# Fitting a minibinder to a bacterial DUF4440 protein

A surface that mixes exposed hydrophobic side chains with charged ones poses a chemical problem: a binder must cover the former without stranding the latter away from water or a polar partner. The target here, a bacterial DUF4440 domain-containing protein, presented such a surface.

Target sequence: MTSSATPSALAETAELADPRAEQIRDRERARLQALVEGDIAAASALHADDFQLVTPIGALLTKAQYLGAVSAGEIDYLAWEPGPIEVRLAGPAATIRYRAELEVVFGGHHVARTAYWHTDSYELNEGGWQAVWSQATEIR

Starting 79-residue minibinder: VDVKKLSKAERRRYRRSTRPPRDPRKDDEALRAFAPYIIRMTFLRAQIAKAGGARRAELERQLAAATADFEAEKRRVLQ

Predicted structure:
């Protein structure tokens, strides 16, 4: 049963059954899969032109730097397995948060499978929802 | 085993079968040490893709130098 809730309540709380929220979850899962596979064309479509990544050690990478590093094999995701993805929608913007296990080779250094909290921001653009900021904090 | 010849899936299997126990301090050290090189090299690759002639040749020389420096840094950090 759809609700006649106020606009502000819709903007802040419509994440569990909302088709937009599930679309964003699908986009995030596709984004992670593209990065693991090294599918740069698919990944590029899922990242905004002004996308930035904050790595767990505080380095800031632009979209070109990040996807270039993935393309060159300097960042090589061996596995990236998200758990349930929480979505908070506000009009054409969304914030997502989830735990994921991730295994990566970075510059030839193997980081064994480790859990992280991920927080990403999404914006709705002409081609659909795209990641704008991505940040992870290691769970120690 | 020559890891550069392996497919992505094969690299995943190889890495899992041969990986050492995780050392978070070494992970952090490697990430901090390597990030500046990766940033510089990806910038150079992007510039090379847009360049031709003498400009491209100069950028390729810079990328080769940065790559050599990165390999030296890997040896220093990962030994």
């Amino acid at each position: 049963m759809t609700s006649s809730a106020t606009p502000s309540a819709l903007a802040e709380t419509a994440e569990l059954a909302d088709p937009r929220a599930e679309q964003i979850r699908d986009r995030e899962r596709a984004r992670l899969q593209a990065l693991v596979e090294g599918d740069i064309a698919a990944a590029s479509a899922l990242h905004a032109d002004d996308f930035q990544l904050v790595t767990p050690i505080g380095a800031l990478l632009t979209k070109a730097q990040y996807l270039g590093a993935v393309s060159a094999g300097e960042i090589d995701y061996l596995a990236w397995e998200p758990g349930p993805i929480e979505v908070r929608l506000a009009g054409p913007a969304a914030t997502i948060r989830y735990r994921a296990e991730l295994e990566v080779v970075f510059g030839g250094h193997h980081v064994a499978r480790t859990a992280y909290w991920h927080t990403d921001s999404y914006e709705l653009n002409e081609g659909g929802w795209q990641a704008v900021w991505s940040q992870a904090t290691e769970i120690r | 085993v020559d890891v550069k010849k392996l497919s992505k899936a094969e690299r995943r299997r190889y890495r899992r079968s041969t990986r050492p126990p995780r050392d978070p301090r070494k992970d952090d050290e490697a990430l901090r040490a390597f990030a500046p090189y990766i940033i510089r090299m990806t910038f150079l690759r992007a510039q090379i893709a847009k360049a031709g002639g003498a400009r491209r040749a100069e950028l390729e020389r810079q990328l080769a130098a940065a790559t050599a420096d990165f390999e030296a840094e890997k040896r220093r950090v990962l030994q």

All structures and binding effects below were computed rather than measured, so however reasonable they seem, they remain predictions. Each mutation was made in the working design, the best variant so far, and only improvements were carried forward.

## Round 1: Asp28Leu

Introducing Asp28Leu into the binder decreased its predicted affinity. In helix 2, the aspartate had formed a salt bridge with target Arg140, despite lying near target Glu138. The leucine variant could not be placed reliably, so loss of that bridge was only a likely explanation.

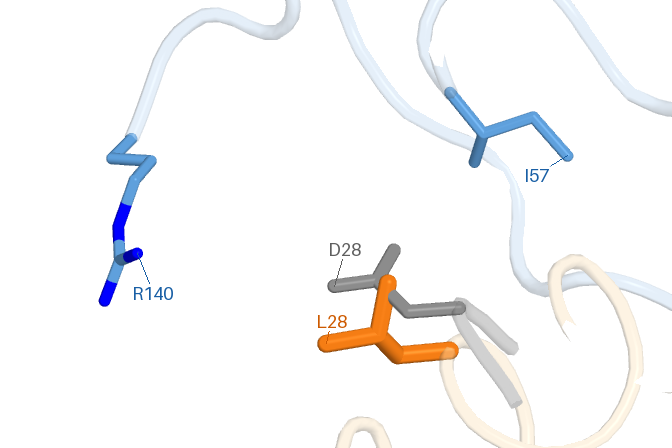
Asp28Leu beside target Ile57 and Arg140, with the old side chain gray, the new one orange and target residues blue. These views use one predicted model apiece and draw its polar contacts as dashes; some don't hold up in repeat predictions, and the text doesn't count them.

## Round 2: Arg19Ser

Arg19Ser left the design a much stronger predicted binder. This loop arginine had rested against target His110; serine preserved the contact and added a hydrogen bond. Binder Lys8 and Arg15 also gained packing against target Leu78 and His110, respectively, suggesting that the smaller residue let helix 1 settle. Ser19 was kept.

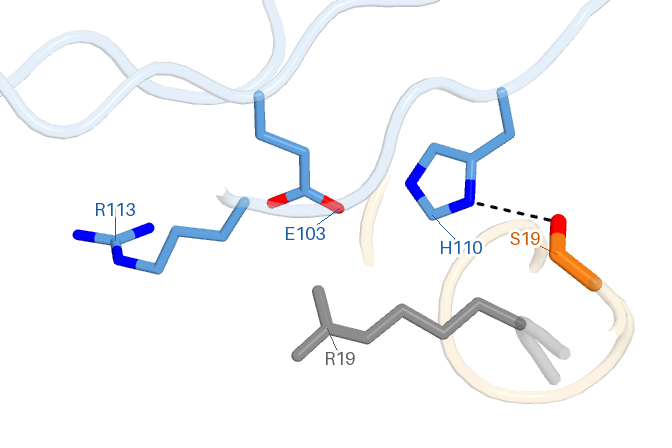
Arg19Ser with target Glu103, His110 and Arg113.

## Round 3: Arg16Phe

With Arg16Phe, computed affinity fell far below that of the working design. This helix 1 position exchanged a salt bridge to target Glu103 for contacts with target Val105 and His110. Neighboring arginines gained salt bridges, but binder Lys8 lost its polar contacts, apparently the greater cost.

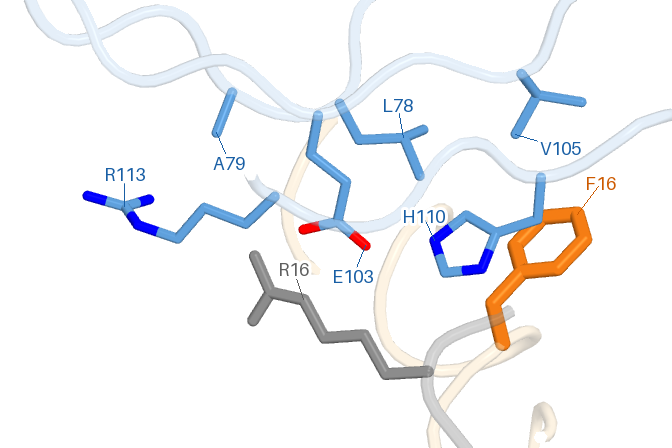
Arg16Phe with target Glu103, Val105 and His110.

## Round 4: Lys8Gly

The effect of Lys8Gly on modelled binding was a large reduction. From helix 1, lysine had hydrogen-bonded to the target backbone at Val36 and Tyr77 and paired with target Asp76. Glycine made no lasting contact, and its flexibility may also have loosened the helix.

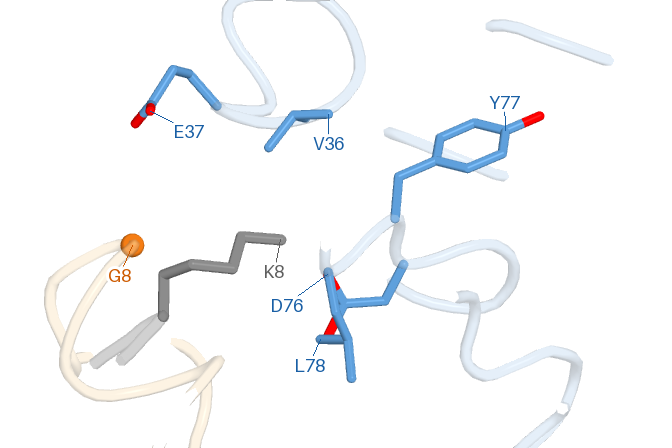
Lys8Gly with target Val36, Asp76, Tyr77 and Leu78.

## Round 5: Phe70Val

Following Phe70Val, the binder was expected to bind less tightly. The helix 3 phenylalanine had only grazed target Glu74 and Gly107, and valine held no contact. Packing shifted along helix 2, where binder Ile38 lost target Phe106, so the ring may have supported that helix.

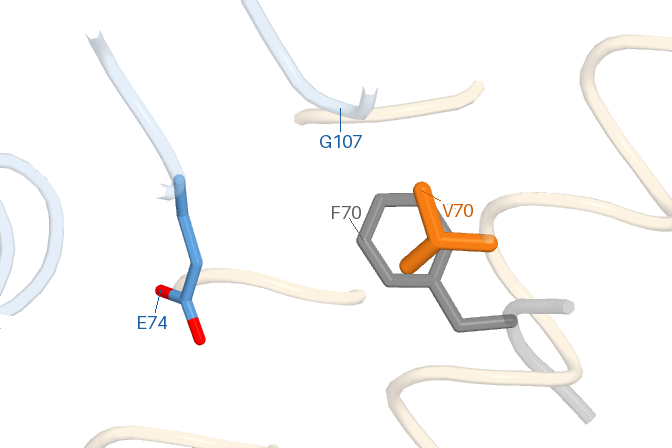
Phe70Val with target Glu74 and Gly107.

## Round 6: Asp28Trp

Introducing Asp28Trp sharply decreased predicted affinity. Tryptophan hydrogen-bonded to target Glu138 and lay against target Arg140, but gave up the salt bridge to that arginine. Together with the leucine result, this suggested a preference for a small, negatively charged residue.

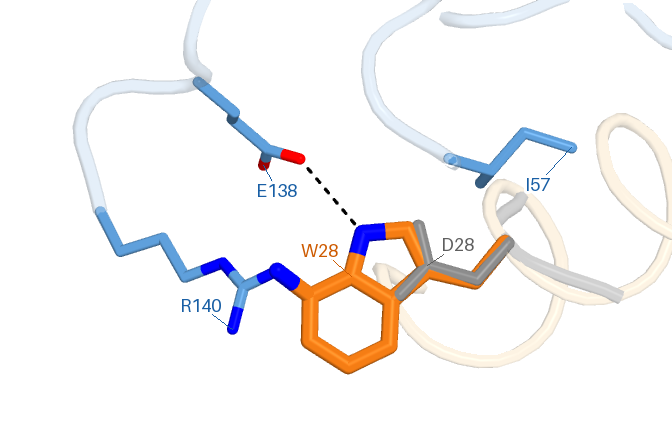
Asp28Trp with target Ile57, Glu138 and Arg140.

## Round 7: Ile38Arg

Ile38Arg left the design a far weaker predicted binder. In helix 2, isoleucine had fitted against target Ala69, Glu74 and Phe106. No dependable model of the arginine complex emerged, but a long, charged side chain probably suited this partly hydrophobic patch poorly.

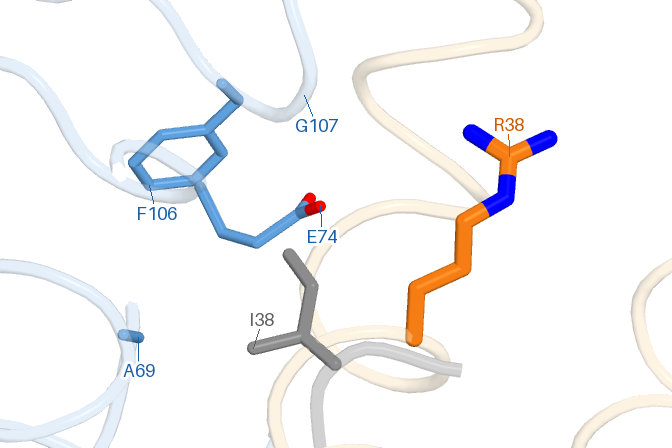
Ile38Arg with target Ala69, Glu74 and Phe106.

## Round 8: Lys26Tyr

With Lys26Tyr, computed affinity was greatly diminished. The helix 2 lysine had leaned on target His109, whereas the variant's binding arrangement was uncertain. A rigid ring may have been harder to accommodate, though the contacts did not establish a cause.

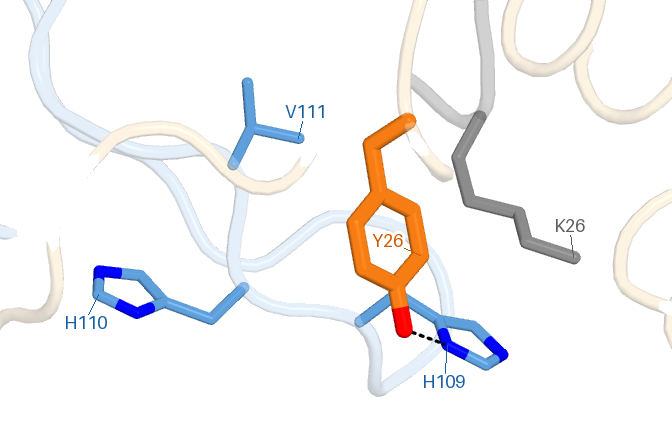
Lys26Tyr with target His109, His110 and Val111.

## Round 9: Leu78Arg

The effect of binder Leu78Arg on modelled binding was an improvement. The helix 3 leucine had touched target His109, while arginine found no stable partner. The benefit was probably indirect: binder Arg45 replaced binder Lys74 in a salt bridge with target Glu74 and also reached target Ala72. Arg78 was kept.

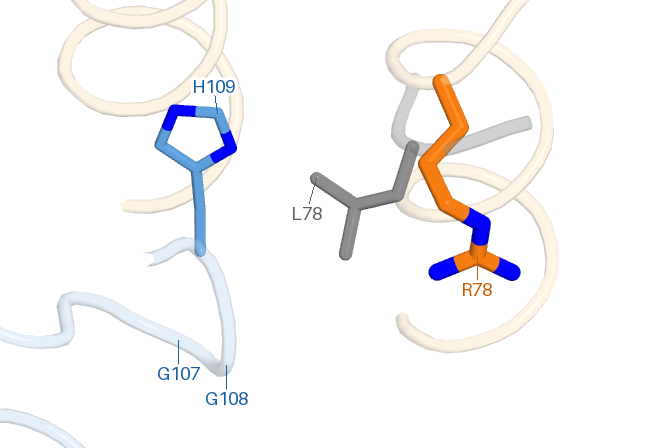
Leu78Arg with target Gly107, Gly108 and His109.

## Round 10: Lys4Arg

Following Lys4Arg, the binder was expected to bind about as tightly as the working design. Neither side chain engaged the target consistently from this loop near the amino terminus, and the positive charge was conserved. Lys4 stayed.

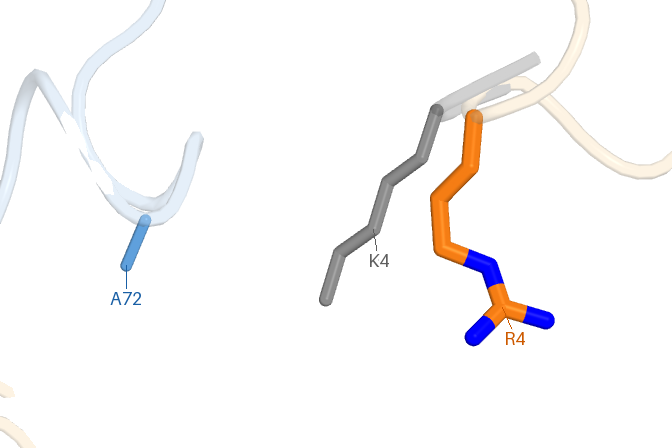
Lys4Arg with target Ala72.

## Round 11: Lys4Val

Introducing Lys4Val decreased predicted affinity. Like lysine, valine lacked a lasting target contact, yet binder Lys8 lost target Leu78, and binder Arg15 lost target Gly108 and His110. Since arginine had been tolerated, a flexible, positive residue may have helped position helix 1 indirectly.

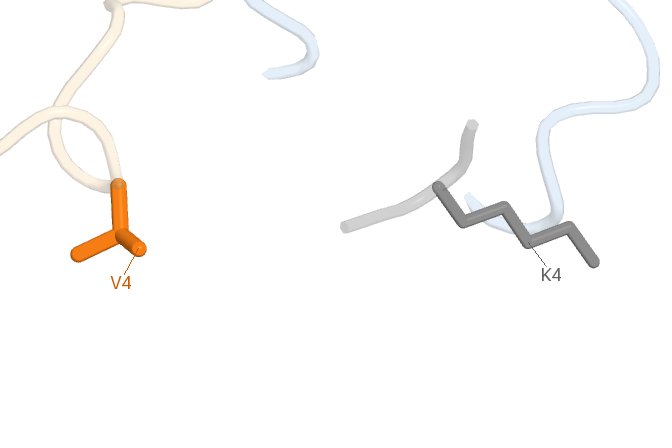
Lys4Val, with the previous binder superimposed on the new pose.

## Round 12: Phe43Asp

Phe43Asp left the design a stronger predicted binder. The helix 2 phenylalanine had no regular partner, whereas aspartate touched target Gln65 and hydrogen-bonded to it. This polar pairing apparently outweighed the loss of the bridge between binder Arg45 and target Glu74. Asp43 was kept.

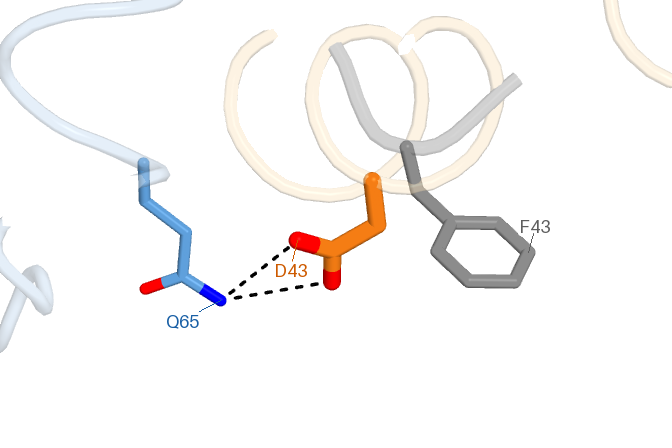
Phe43Asp with target Gln65.

## Round 13: Arg11Met

With Arg11Met, computed affinity was essentially retained. Methionine surrendered a salt bridge from helix 1 to target Asp76 and supplied no replacement. The bridge may have been dispensable because binder Lys8 also paired with that carboxylate.

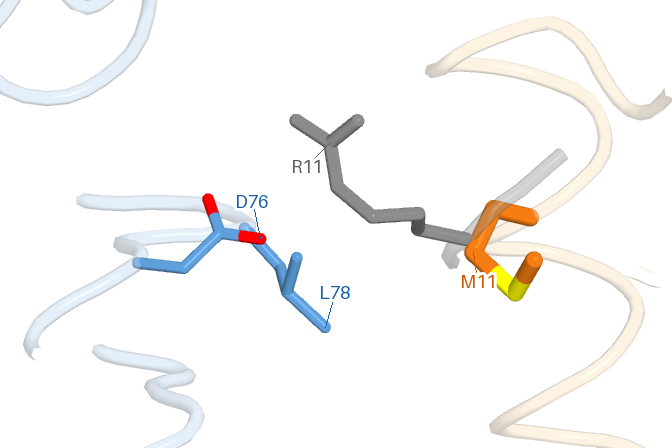
Arg11Met with target Asp76 and Leu78.

## Round 14: Arg11Lys

Arg11Lys had little effect on modelled binding. Lysine preserved the charge but also lost the bridge to target Asp76, supporting the inference that this ion pair contributed little. Arg11 stayed.

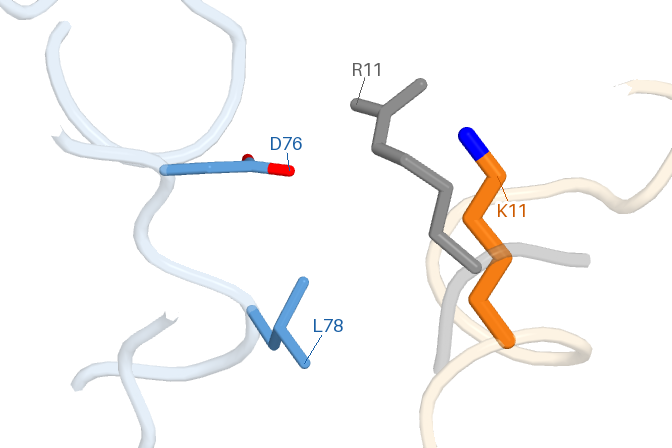
Arg11Lys with target Asp76 and Leu78.

## Round 15: Arg15Tyr

Following Arg15Tyr, the binder was expected to bind more tightly. Both residues reached from helix 1 to target Leu78, Val105 and His110, although only arginine hydrogen-bonded to the backbone of target Gly108. An aromatic ring plausibly covered this largely nonpolar patch better, without partly burying a charge. Tyr15 was kept.

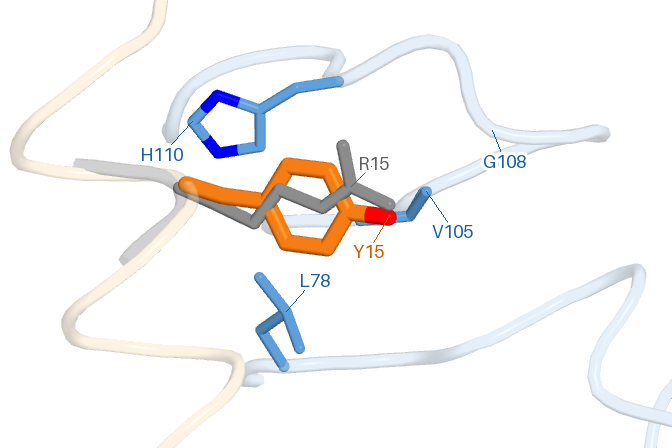
Arg15Tyr with target Leu78, Val105, Gly108 and His110.

## Round 16: Asp27Gln

Introducing Asp27Gln left predicted affinity about unchanged. This helix 2 position stayed against target Val111 while its hydrogen bond moved from target His109 to target Glu138. One polar interaction seemingly substituted for the other, and Asp27 stayed.

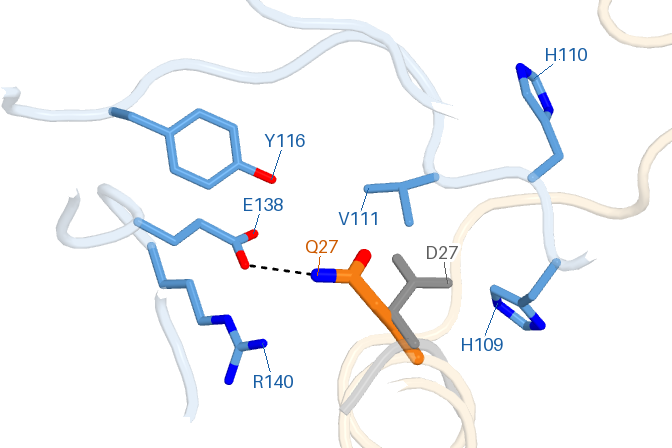
Asp27Gln with target His109, Val111 and Glu138.

## Round 17: Arg78Ala

Arg78Ala left the design a roughly equal predicted binder. Neither residue held a target contact, so the gain in round 9 probably owed more to removing leucine than to adding arginine. Arg78 stayed.

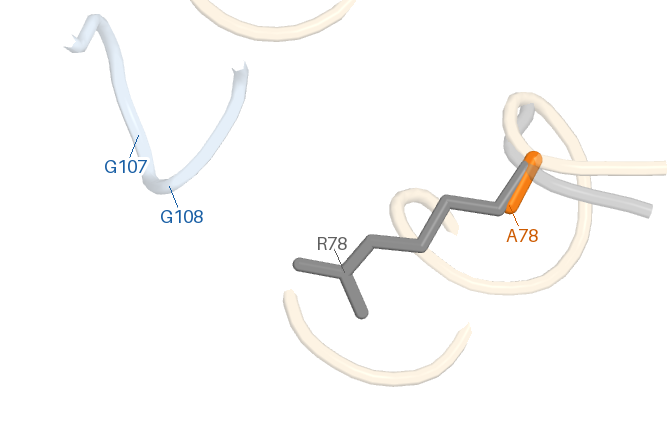
Arg78Ala with target Gly107 and Gly108.

## Round 18: Ile38Glu

With Ile38Glu, computed affinity diminished. Glutamate maintained contact with target Glu74 and Phe106 and added target Ala69, but placed a carboxylate beside an acid and a hydrophobic ring. Both charges had now fared poorly here, implying a preference for nonpolar packing.

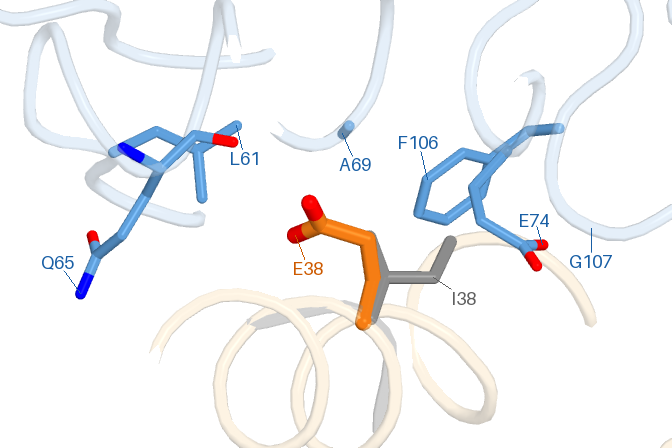
Ile38Glu with target Ala69, Glu74 and Phe106.

## Round 19: Asp27Leu

The effect of Asp27Leu on modelled binding was a steep reduction. Leucine still touched target Val111 but lost the hydrogen bond to target His109, while binder Arg22 lost target Ala112 and Thr114. Given the tolerance for glutamine, hydrogen bonding appeared more important here than charge.

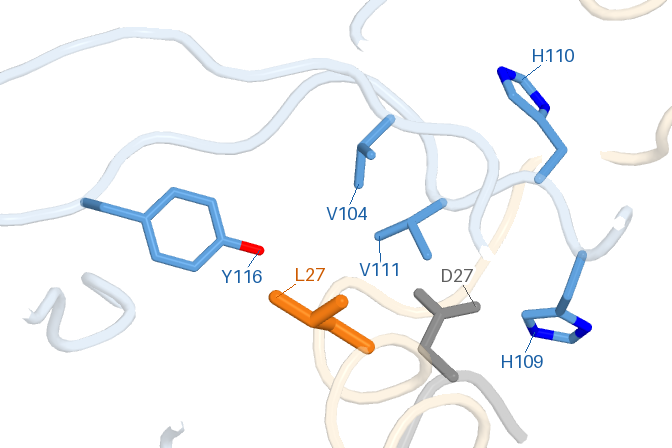
Asp27Leu with target His109, His110 and Val111.

## The design with Arg15Tyr, Arg19Ser, Phe43Asp and Leu78Arg

The best design overall came from round 15. Its interface was modelled with confidence, and it was predicted to bind far better than the starting design.

Final sequence: VDVKKLSKAERRRYYRSTSPPRDPRKDDEALRAFAPYIIRMTDLRAQIAKAGGARRAELERQLAAATADFEAEKRRVRQ

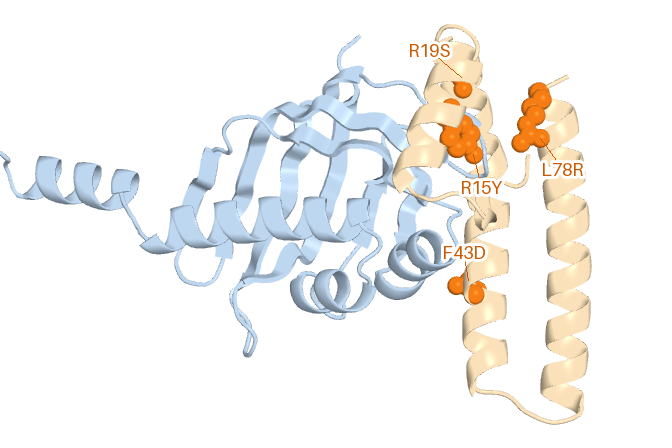
The final complex, with the target pale blue, the binder pale orange and side chains that differ from the start as orange spheres.

## What this target wants from a binder

Along binder helix 1 and the following loop, the predictions favored Lys8 for target Asp76 and the nearby backbone, Arg16 for target Glu103, an aromatic Tyr15 over target Leu78 and Val105, and a small, polar Ser19 beside target His110.

In binder helix 2, they favored a hydrogen-bonding residue at 27, aspartate at 28 for target Arg140, a hydrophobic residue at 38 against target Phe106, and aspartate at 43 for target Gln65. Elsewhere in the binder, Lys26, Phe70 and a positive residue at 4 were worth preserving, position 11 was permissive, and arginine or alanine was preferable to leucine at 78.

The binder changes to avoid, according to the predictions, were removing the side chain at 8, placing a charge at 38, and trading the polar interactions at 16, 27 or 28 for hydrophobic bulk.